# Minibinder interface with RNA polymerase subunit sigma-24

Target, RNA polymerase subunit sigma-24: MNYELILPFIPNLRRYARALVGDRHAADDLVQDTLERAVRKFHLWKPGDLRAWLFSIMHNVFINQLKARKIRPEVEADETLAAPIPTATRTDLIDLERALATLAPEQREVVLLVGLEEMTYAEVSKALGIPVGTVMSRLSRGRARLRVFVEGGPSRTNPSLRVVQ

Starting binder: NDFIARLRRIADELAENGTGDYEWFRLLVFLLLDSIEVSGRYSPDEIDSYLKELRENSRDKRPFVRALRRIIEALEEAEAARAAEEERR

Predicted starting complex, target first:
Amino acid sequence: MNYELILPFIPNLRRYARALVGDRHAADDLVQDTLERAVRKFHLWKPGDLRAWLFSIMHNVFINQLKARKIRPEVEADETLAAPIPTATRTDLIDLERALATLAPEQREVVLLVGLEEMTYAEVSKALGIPVGTVMSRLSRGRARLRVFVEGGPSRTNPSLRVVQ
Amino acid sequence: NDFIARLRRIADELAENGTGDYEWFRLLVFLLLDSIEVSGRYSPDEIDSYLKELRENSRDKRPFVRALRRIIEALEEAEAARAAEEERR
Repeated sequence: MNYELILPFIPNLRRYARALVGDRHAADDLVQDTLERAVRKFHLWKPGDLRAWLFSIMHNVFINQLKARKIRPEVEADETLAAPIPTATRTDLIDLERALATLAPEQREVVLLVGLEEMTYAEVSKALGIPVGTVMSRLSRGRARLRVFVEGGPSRTNPSLRVVQ
Repeated sequence: NDFIARLRRIADELAENGTGDYEWFRLLVFLLLDSIEVSGRYSPDEIDSYLKELRENSRDKRPFVRALRRIIEALEEAEAARAAEEERR
């Protein structure tokens, strides 16, 4: 009844959106579009998992923005401007963000919803409208790609060359 | 044991006041534990137990850091026991 029930989930939506699209302005636009649509459609929400419903709306907005080419690559400039003097752990986070950008969008969504937002496989299945088996396979493939990045370290990401030991 | 050392640096980073990006460091911790699990050095049941403990304590940073430090100590103890056994051979 009261769209104020959405407010506690805004931080979750913002964190996910930033991780998903990488650019702060694009992430803000994604959140704004999601909230506008959620408020407009709140009377259609059937009582249940509100978090999954909100992420389903964000998923649809994200897909539409990809089709419209409104989401642009942002890797070239923003990370340089945002970087303080990095510690080793901060370098790991920057590299994780870059690695996430290399995933296919469908893998990136699942990795972030499970790993960043701690949604269960069933909750992600409901939010994205995909079978649980698909959630599991996308998660496995996304983690495998990220694992290569984590194991290889930031300065050794040359995909045409492998370290033979 | 590069992954264990990386986990310890993250735990120390998270213990500092004003550390942002808790959820990002949490994701990195889970990825490092995934790498440890697939290495085959520890039983999957052992690593699954650690993952469960971290998830149960992930709502707030302080309980998460406490759980993470306990897990790091357990991993270090296992490595020390392994090293001691190898010396007796």

All structures and binding outcomes here were computed predictions, not measurements.

## Along binder helix 2

Round 1 changed binder Glu23 to Lys, Asp34 to Glu and Arg55 to Val. Glu23 and Asp34, on helix 2, had formed salt bridges with target Arg15 and Arg147 respectively, while Arg55, on helix 3, lay near the like charge of target Arg143. Predicted binding was greatly reduced, and the starting design remained the template. The variant could not be placed reliably. Repulsion between Lys23 and target Arg15 may have contributed.

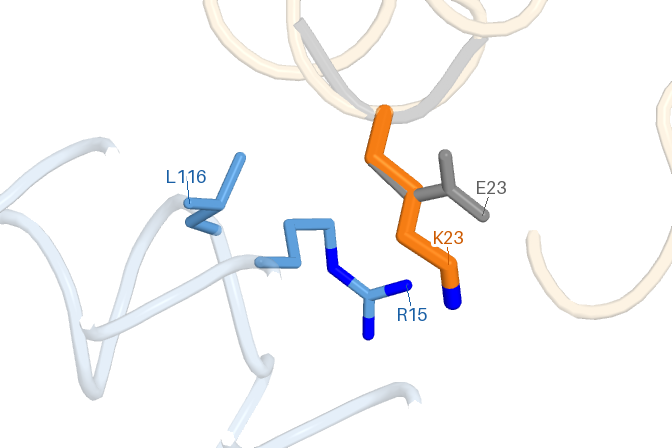
Glu23 to Lys near target Arg15 and Leu116, laid onto the earlier pose, with the old side chain gray, the new one orange and target residues blue. These views use one predicted model apiece and draw its polar contacts as dashes; some don't hold up in repeat predictions, and the text doesn't count them.

Round 2 changed Glu23 to Ala and Ser35 to Ala, removing the partner of target Arg15 and a hydroxyl from a residue resting against target Arg147. Engineered into the template, the pair tightened modelled binding and was carried forward. Both alanines still touched their arginines, so the salt bridge was dispensable. The contacts did not explain the gain, though alanine's preference for helices may have helped.

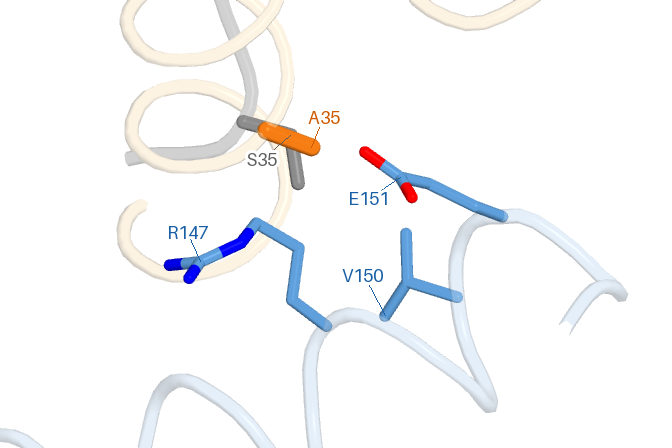
Ser35 to Ala beside target Arg147, Val150 and Glu151.

Round 3 changed Arg9 to Gln, Phe25 to Asn and Ala35 to Gly. Arg9, on helix 1, had grazed target Ala88 and Thr89, Phe25 had lain against target Thr89 and Leu93, and Ala35 had met target Arg147. For this variant, predicted binding strength shrank sharply, and no dependable pose emerged. Losing the aromatic ring and putting flexible glycine into helix 2 were both plausible causes.

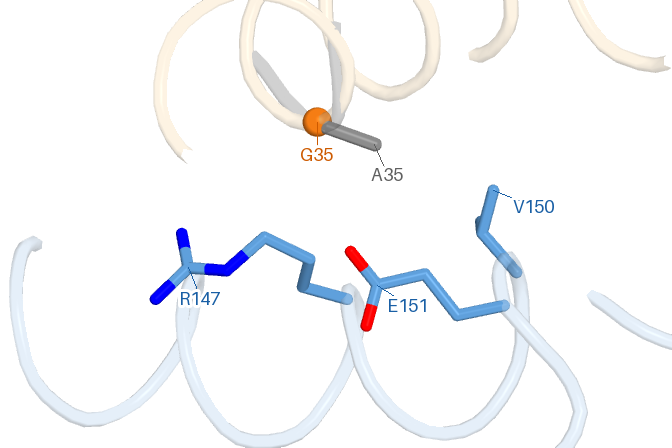
Ala35 to Gly near target Arg147, Val150 and Glu151, laid onto the earlier pose.

## The target's leucine-rich surface

Round 4 changed Ile10 to Val, Asp21 to Asn and Trp24 to Met. Ile10 had brushed target Thr89, and Asp21 had paired with target Arg90 while touching Leu93. Trp24 had covered target Ala19, Leu93, Leu96, Glu97, Leu100 and Leu116. The computed outcome for target engagement was a loss. Val10 made no lasting contact, Asn21 kept Leu93 without the salt bridge, and Met24 reached only Leu93, Leu96 and Leu116. Both the missing charge and the narrower side chain probably mattered.

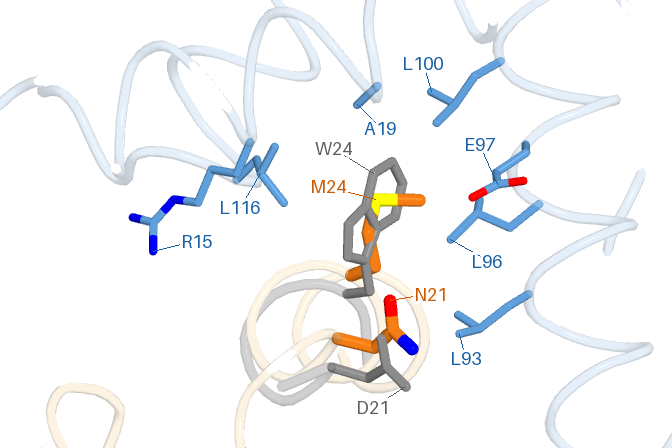
Trp24 to Met and Asp21 to Asn, with target Ala19, Leu93, Leu96, Leu100 and Leu116.

Round 5 changed Phe3 to Tyr, Asp21 to Gly and Leu31 to Phe. Phe3, on helix 1, had rested on target Val150 and Glu151, Asp21 had bridged to target Arg90, and Leu31 had touched target Leu146. These substitutions were expected to weaken the complex greatly. Tyr3 hydrogen-bonded to Glu151 and Phe31 added target Leu96 and Val111, but Gly21 lost hold of the target. The added contacts apparently could not offset that loss, or the larger ring fitted poorly.

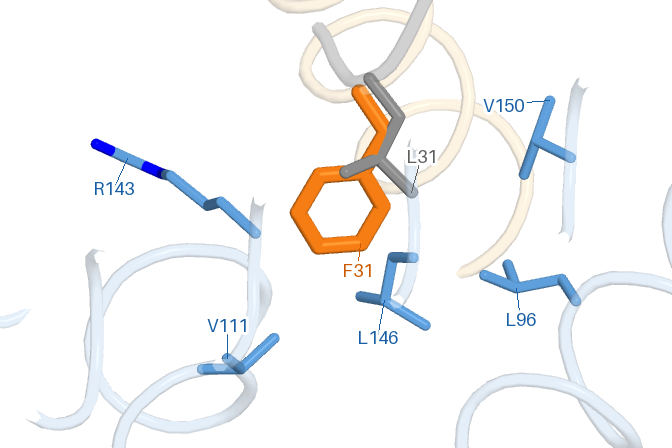
Leu31 to Phe among target Leu96, Val111 and Leu146.

Round 6 changed Asp21 to Thr, Trp24 to Ile and Val38 to Trp. This altered the partner of target Arg90, the ring spanning the target's leucines, and a small contact with target Arg147. Predicted binding fell steeply, with no reliable placement. Threonine and isoleucine, both branched near the backbone, presumably replaced neither the charge nor the broad ring.

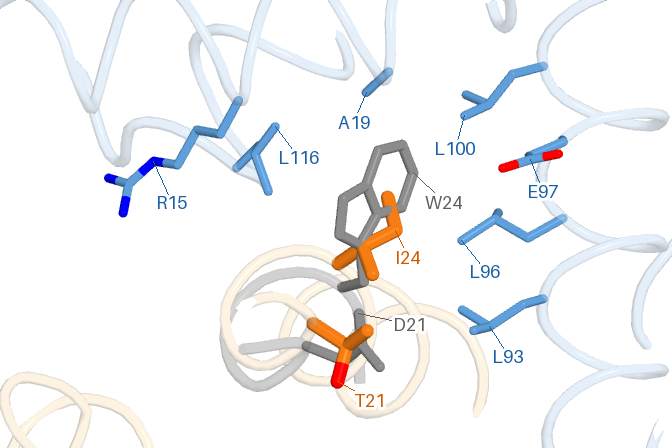
Trp24 to Ile and Asp21 to Thr, with target Ala19, Leu93, Leu96 and Leu116.

Round 7 changed Gly20 to Asp, Leu27 to Phe and Leu31 to Thr. Gly20, in a loop, had no steady contact, while Leu27 had met target Leu96 and Gly115, and Leu31 target Leu146. The combination tightened modelled binding and became the template.

Phe27 kept the old contacts and added target Leu100, Val111, Leu116 and Leu146. Thr31 touched Leu146 and Val150, and Asp20 stayed clear of the target. Binder Leu28 gained target Leu93 as Asp21 lost it, and Phe3 left target Val150. The new ring probably filled the hydrophobic pocket better, perhaps given room by the smaller threonine one turn away, although no substitution was tested alone.

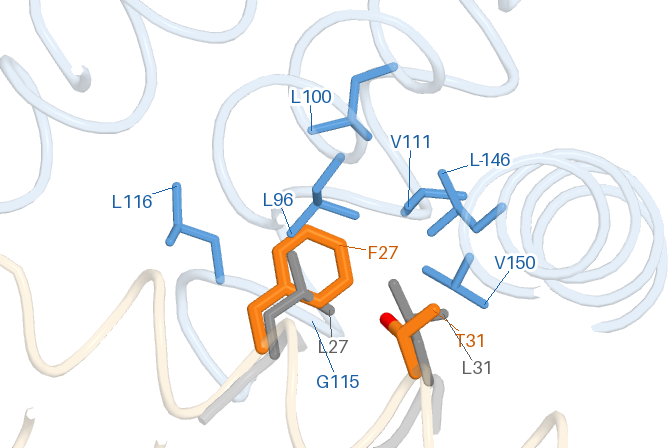
Leu27 to Phe and Leu31 to Thr against target Leu96, Leu100, Val111, Leu116, Leu146 and Val150.

Round 8 changed Leu28 to Met, Leu32 to Trp and Val38 to Trp. Leu28 had lain on target Asp92 and Leu93, Leu32 on target Val150, and Val38 on target Arg147. Predicted binding strength shrank. Met28 added target Leu96, Trp32 added Asp92, and Trp38 stayed on Arg147. However, binder Phe27 traded target Leu146 for Leu112, and Thr31 lost Val150, suggesting that the bulk shifted helix 2.

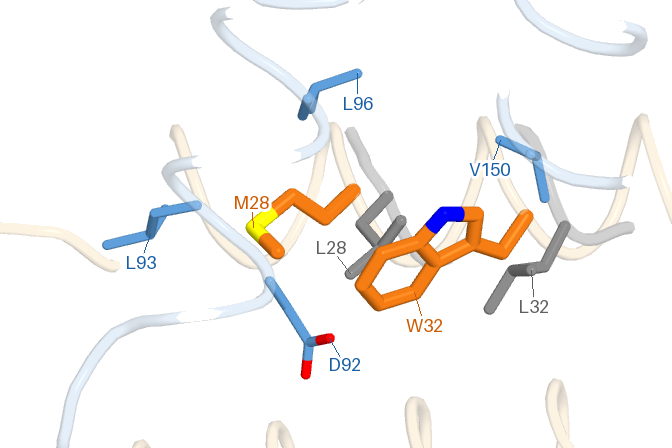
Leu28 to Met and Leu32 to Trp near target Asp92, Leu93, Leu96 and Val150.

## The charged rim

Round 9 changed Asp21 to Leu and Arg55 to Phe. Asp21 had formed the salt bridge with target Arg90, whereas Arg55 had no steady contact in this template. The computed outcome was a large loss, and the binder's position became uncertain. Removing the acid was the likelier cause, though an effect of Phe55 could not be excluded.

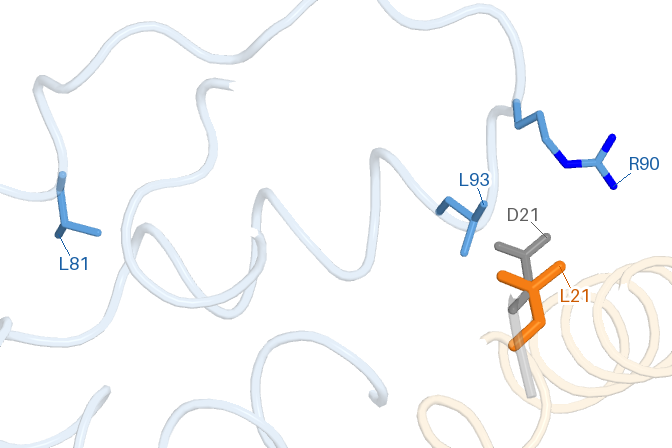
Asp21 to Leu near target Leu81, Arg90 and Leu93.

Round 10 changed Arg26 to Lys, Leu28 to Met and Val38 to Ile. Arg26, though close to target Arg15, had hydrogen-bonded to the backbone of target Leu116 and paired with Glu118. Leu28 had touched target Asp92 and Leu93, and Val38 target Arg147. The variant was expected to form a much weaker complex.

Lys26 kept only the salt bridge, Met28 traded Leu93 for Leu96, and Ile38 stayed on Arg147. Binder Thr31 lost its packing, and Ser58 its hydrogen bond to Glu118. Arginine's forked tip may have secured this edge in a way lysine could not, although Met28 again coincided with disturbed packing.

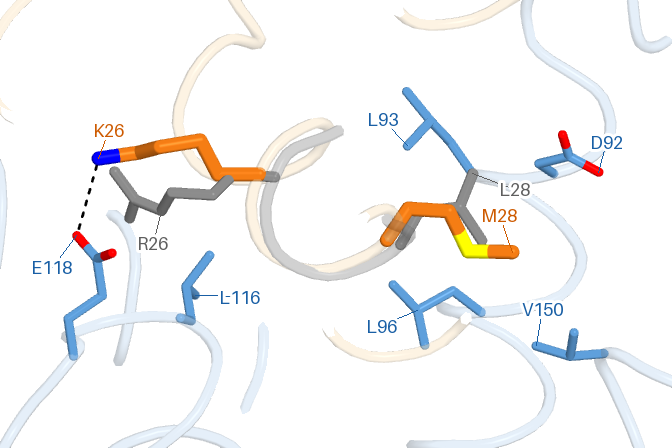
Leu28 to Met and Arg26 to Lys, with target Asp92, Leu93, Leu96, Leu116 and Glu118.

Round 11 changed Glu13 to Lys, Asp21 to Glu and Val38 to His. Glu13, on helix 1, had hydrogen-bonded to target Thr89 and shared target Arg90 with Asp21. Val38 had met target Arg147. Predicted binding was about unchanged, and the template stayed. Lys13 only grazed Thr89 and His38 remained on Arg147, while Glu21 kept the salt bridge and touched target Leu93. An acid at position 21 seemed enough to satisfy Arg90.

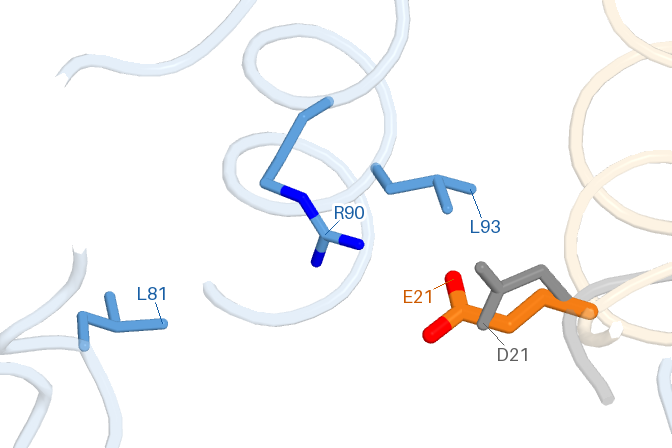
Asp21 to Glu beside target Leu81, Arg90 and Leu93.

Round 12 changed Glu13 to Ala and Arg66 to Ala. Glu13 had bonded to target Thr89 and Arg90, and Arg66, on helix 4, had no steady contact. The pair roughly preserved modelled binding and was not adopted. Ala13 merely brushed Thr89, and Ala66 stayed off the target. This again suggested that Glu13's polar contacts added little.

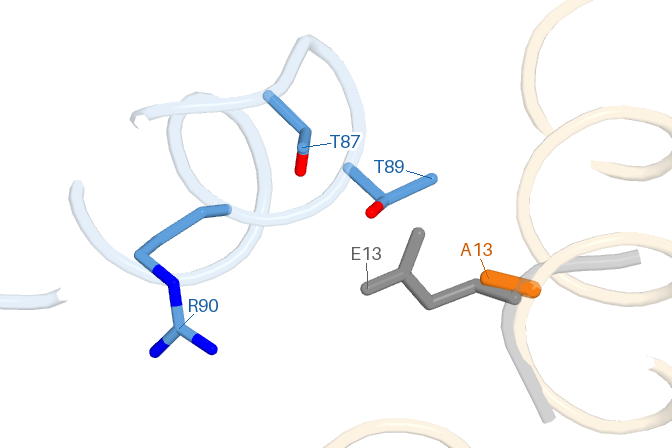
Glu13 to Ala near target Thr87, Thr89 and Arg90.

Round 13 changed Asp34 to Tyr and Val38 to Ser. Both old residues had leaned on target Arg147, with Asp34 also forming a salt bridge. Predicted binding strength declined. Ser38 still touched Arg147, but Tyr34 packed against and hydrogen-bonded to target Arg143 instead. That neutral contact was probably a poor exchange for the charge pair.

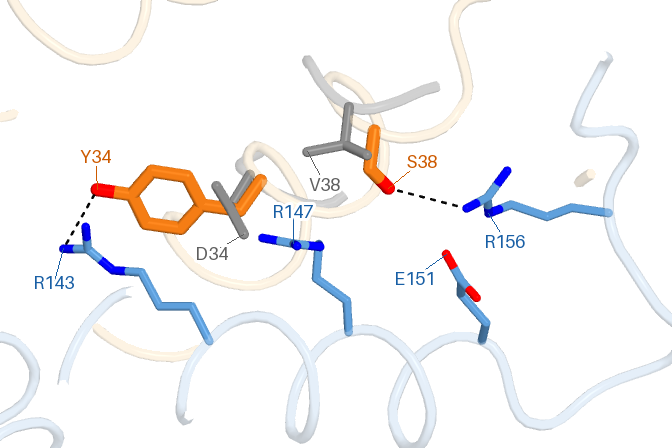
Asp34 to Tyr and Val38 to Ser near target Arg143 and Arg147.

## Around binder Trp24 and Arg6

Round 14 changed Arg6 to Trp, Trp24 to Val and Phe25 to Tyr. Arg6, on helix 1, had paired with target Asp92 and hydrogen-bonded to the backbone of target Val150. Trp24 had spanned target Ala19 and the nearby leucines, and Phe25 had covered target Thr89, Arg90 and Leu93. The computed outcome was a large loss.

Trp6 hydrogen-bonded to Asp92 and touched target Val150 and Pro154, Val24 reached only Leu93, and Tyr25 lay on Asp92 and Leu93. Binder Asp21 also lost its bridge to Arg90. Thinner packing and the missing salt bridges probably acted together.

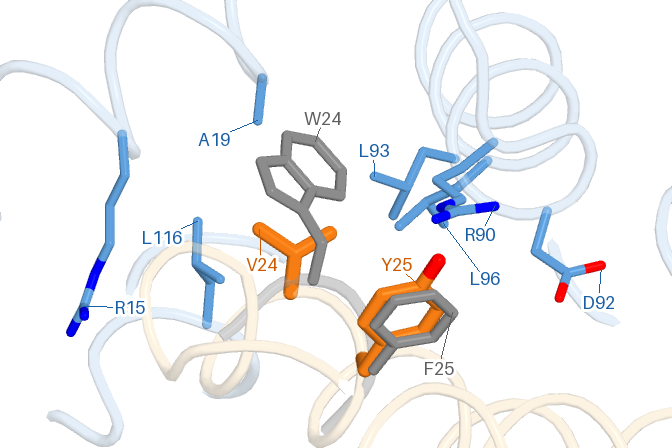
Trp24 to Val and Phe25 to Tyr, with target Ala19, Arg90, Asp92, Leu93, Leu96 and Leu116.

Round 15 changed Asn17 to Ala, Trp24 to Gln and Arg66 to Glu. Asn17, in a loop, had grazed target Arg90, Trp24 had filled the hydrophobic patch, and Arg66 had been off the interface. The substitutions were expected to weaken the complex. Ala17 and Glu66 made no lasting contact, and Gln24 only skimmed target Arg15, Leu93, Leu96 and Leu116. A polar amide facing leucines was the likeliest problem.

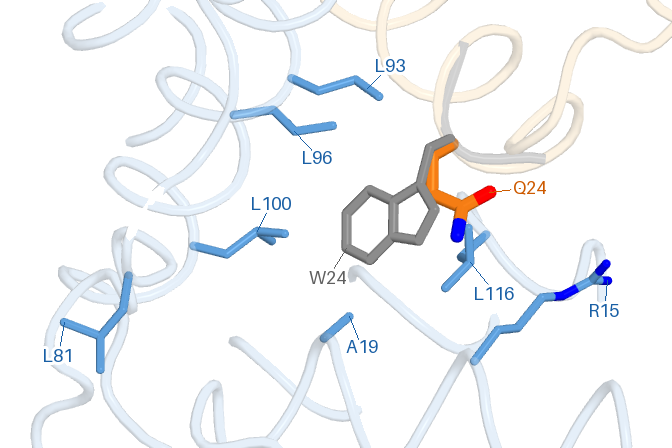
Trp24 to Gln near target Arg15, Leu93, Leu96 and Leu116.

Round 16 changed Asp2 to Ser, Trp24 to Tyr and Val38 to Tyr. Asp2 had no steady contact, Trp24 had covered the same patch, and Val38 had touched target Arg147. Predicted binding was reduced. Ser2 stayed clear, and Tyr38 added a hydrogen bond to target Gln165. Tyr24 held Leu93 and Leu116 but lost Ala19, Leu96 and Leu100, so even another aromatic ring seemed unable to match tryptophan's breadth.

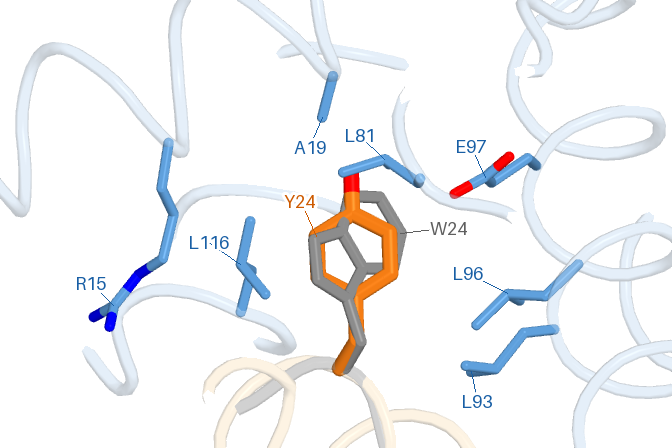
Trp24 to Tyr, with target Ala19, Leu93, Leu96 and Leu116.

Round 17 changed Arg6 to Glu and Asp34 to Val, replacing the salt-bridge partners of target Asp92 and Arg147. The pair loosened modelled binding severely and left no trustworthy pose. Besides the loss of both bridges, Glu6 may have been repelled by Asp92.

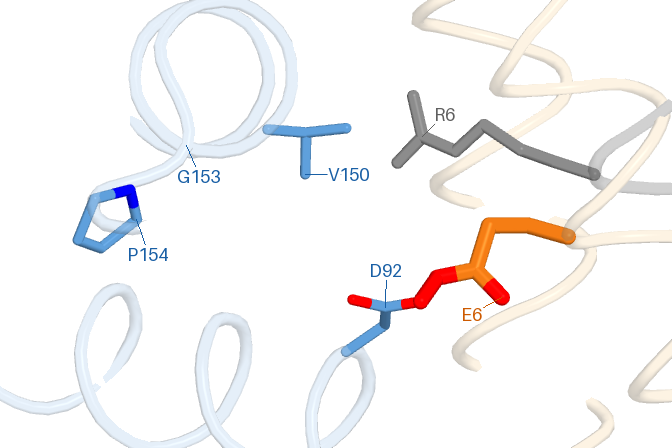
Arg6 to Glu near target Asp92, Val150 and Pro154.

## The whole interface

The best design came from round 7 and carried Gly20 to Asp, Glu23 to Ala, Leu27 to Phe, Leu31 to Thr and Ser35 to Ala. It was predicted to bind far better than the start, with a confidently modelled interface.

Final binder: NDFIARLRRIADELAENGTDDYAWFRFLVFTLLDAIEVSGRYSPDEIDSYLKELRENSRDKRPFVRALRRIIEALEEAEAARAAEEERR

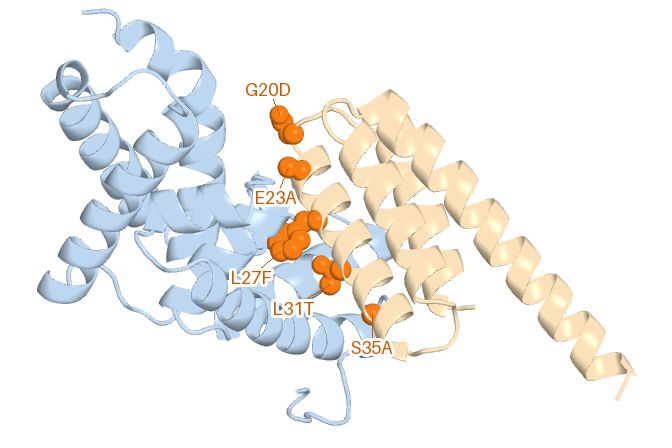
The final complex, with the target pale blue, the binder pale orange and side chains that differ from the start as orange spheres.

Because substitutions came in groups, preferences at single positions were inferences. The predictions favored a hydrophobic face on binder helix 2: Trp24 across target Ala19 and the leucines, Phe27 in the pocket lined by target Leu96, Val111 and Leu146, and Phe25 and Leu28 on target Leu93. A compact Thr31, Leu32 and alanines at 23 and 35 suited the surrounding positions.

Around that face, they favored Asp or Glu at binder position 21 for target Arg90, Asp34 for target Arg147, Arg6 for target Asp92, and Arg26 for target Glu118 and the Leu116 backbone. Binder position 13 tolerated change, and position 38 accepted histidine. The predictions argued against shrinking Trp24, removing those four charges, placing lysine at 23, or adding bulk at 31 and 32 merely to gain contacts.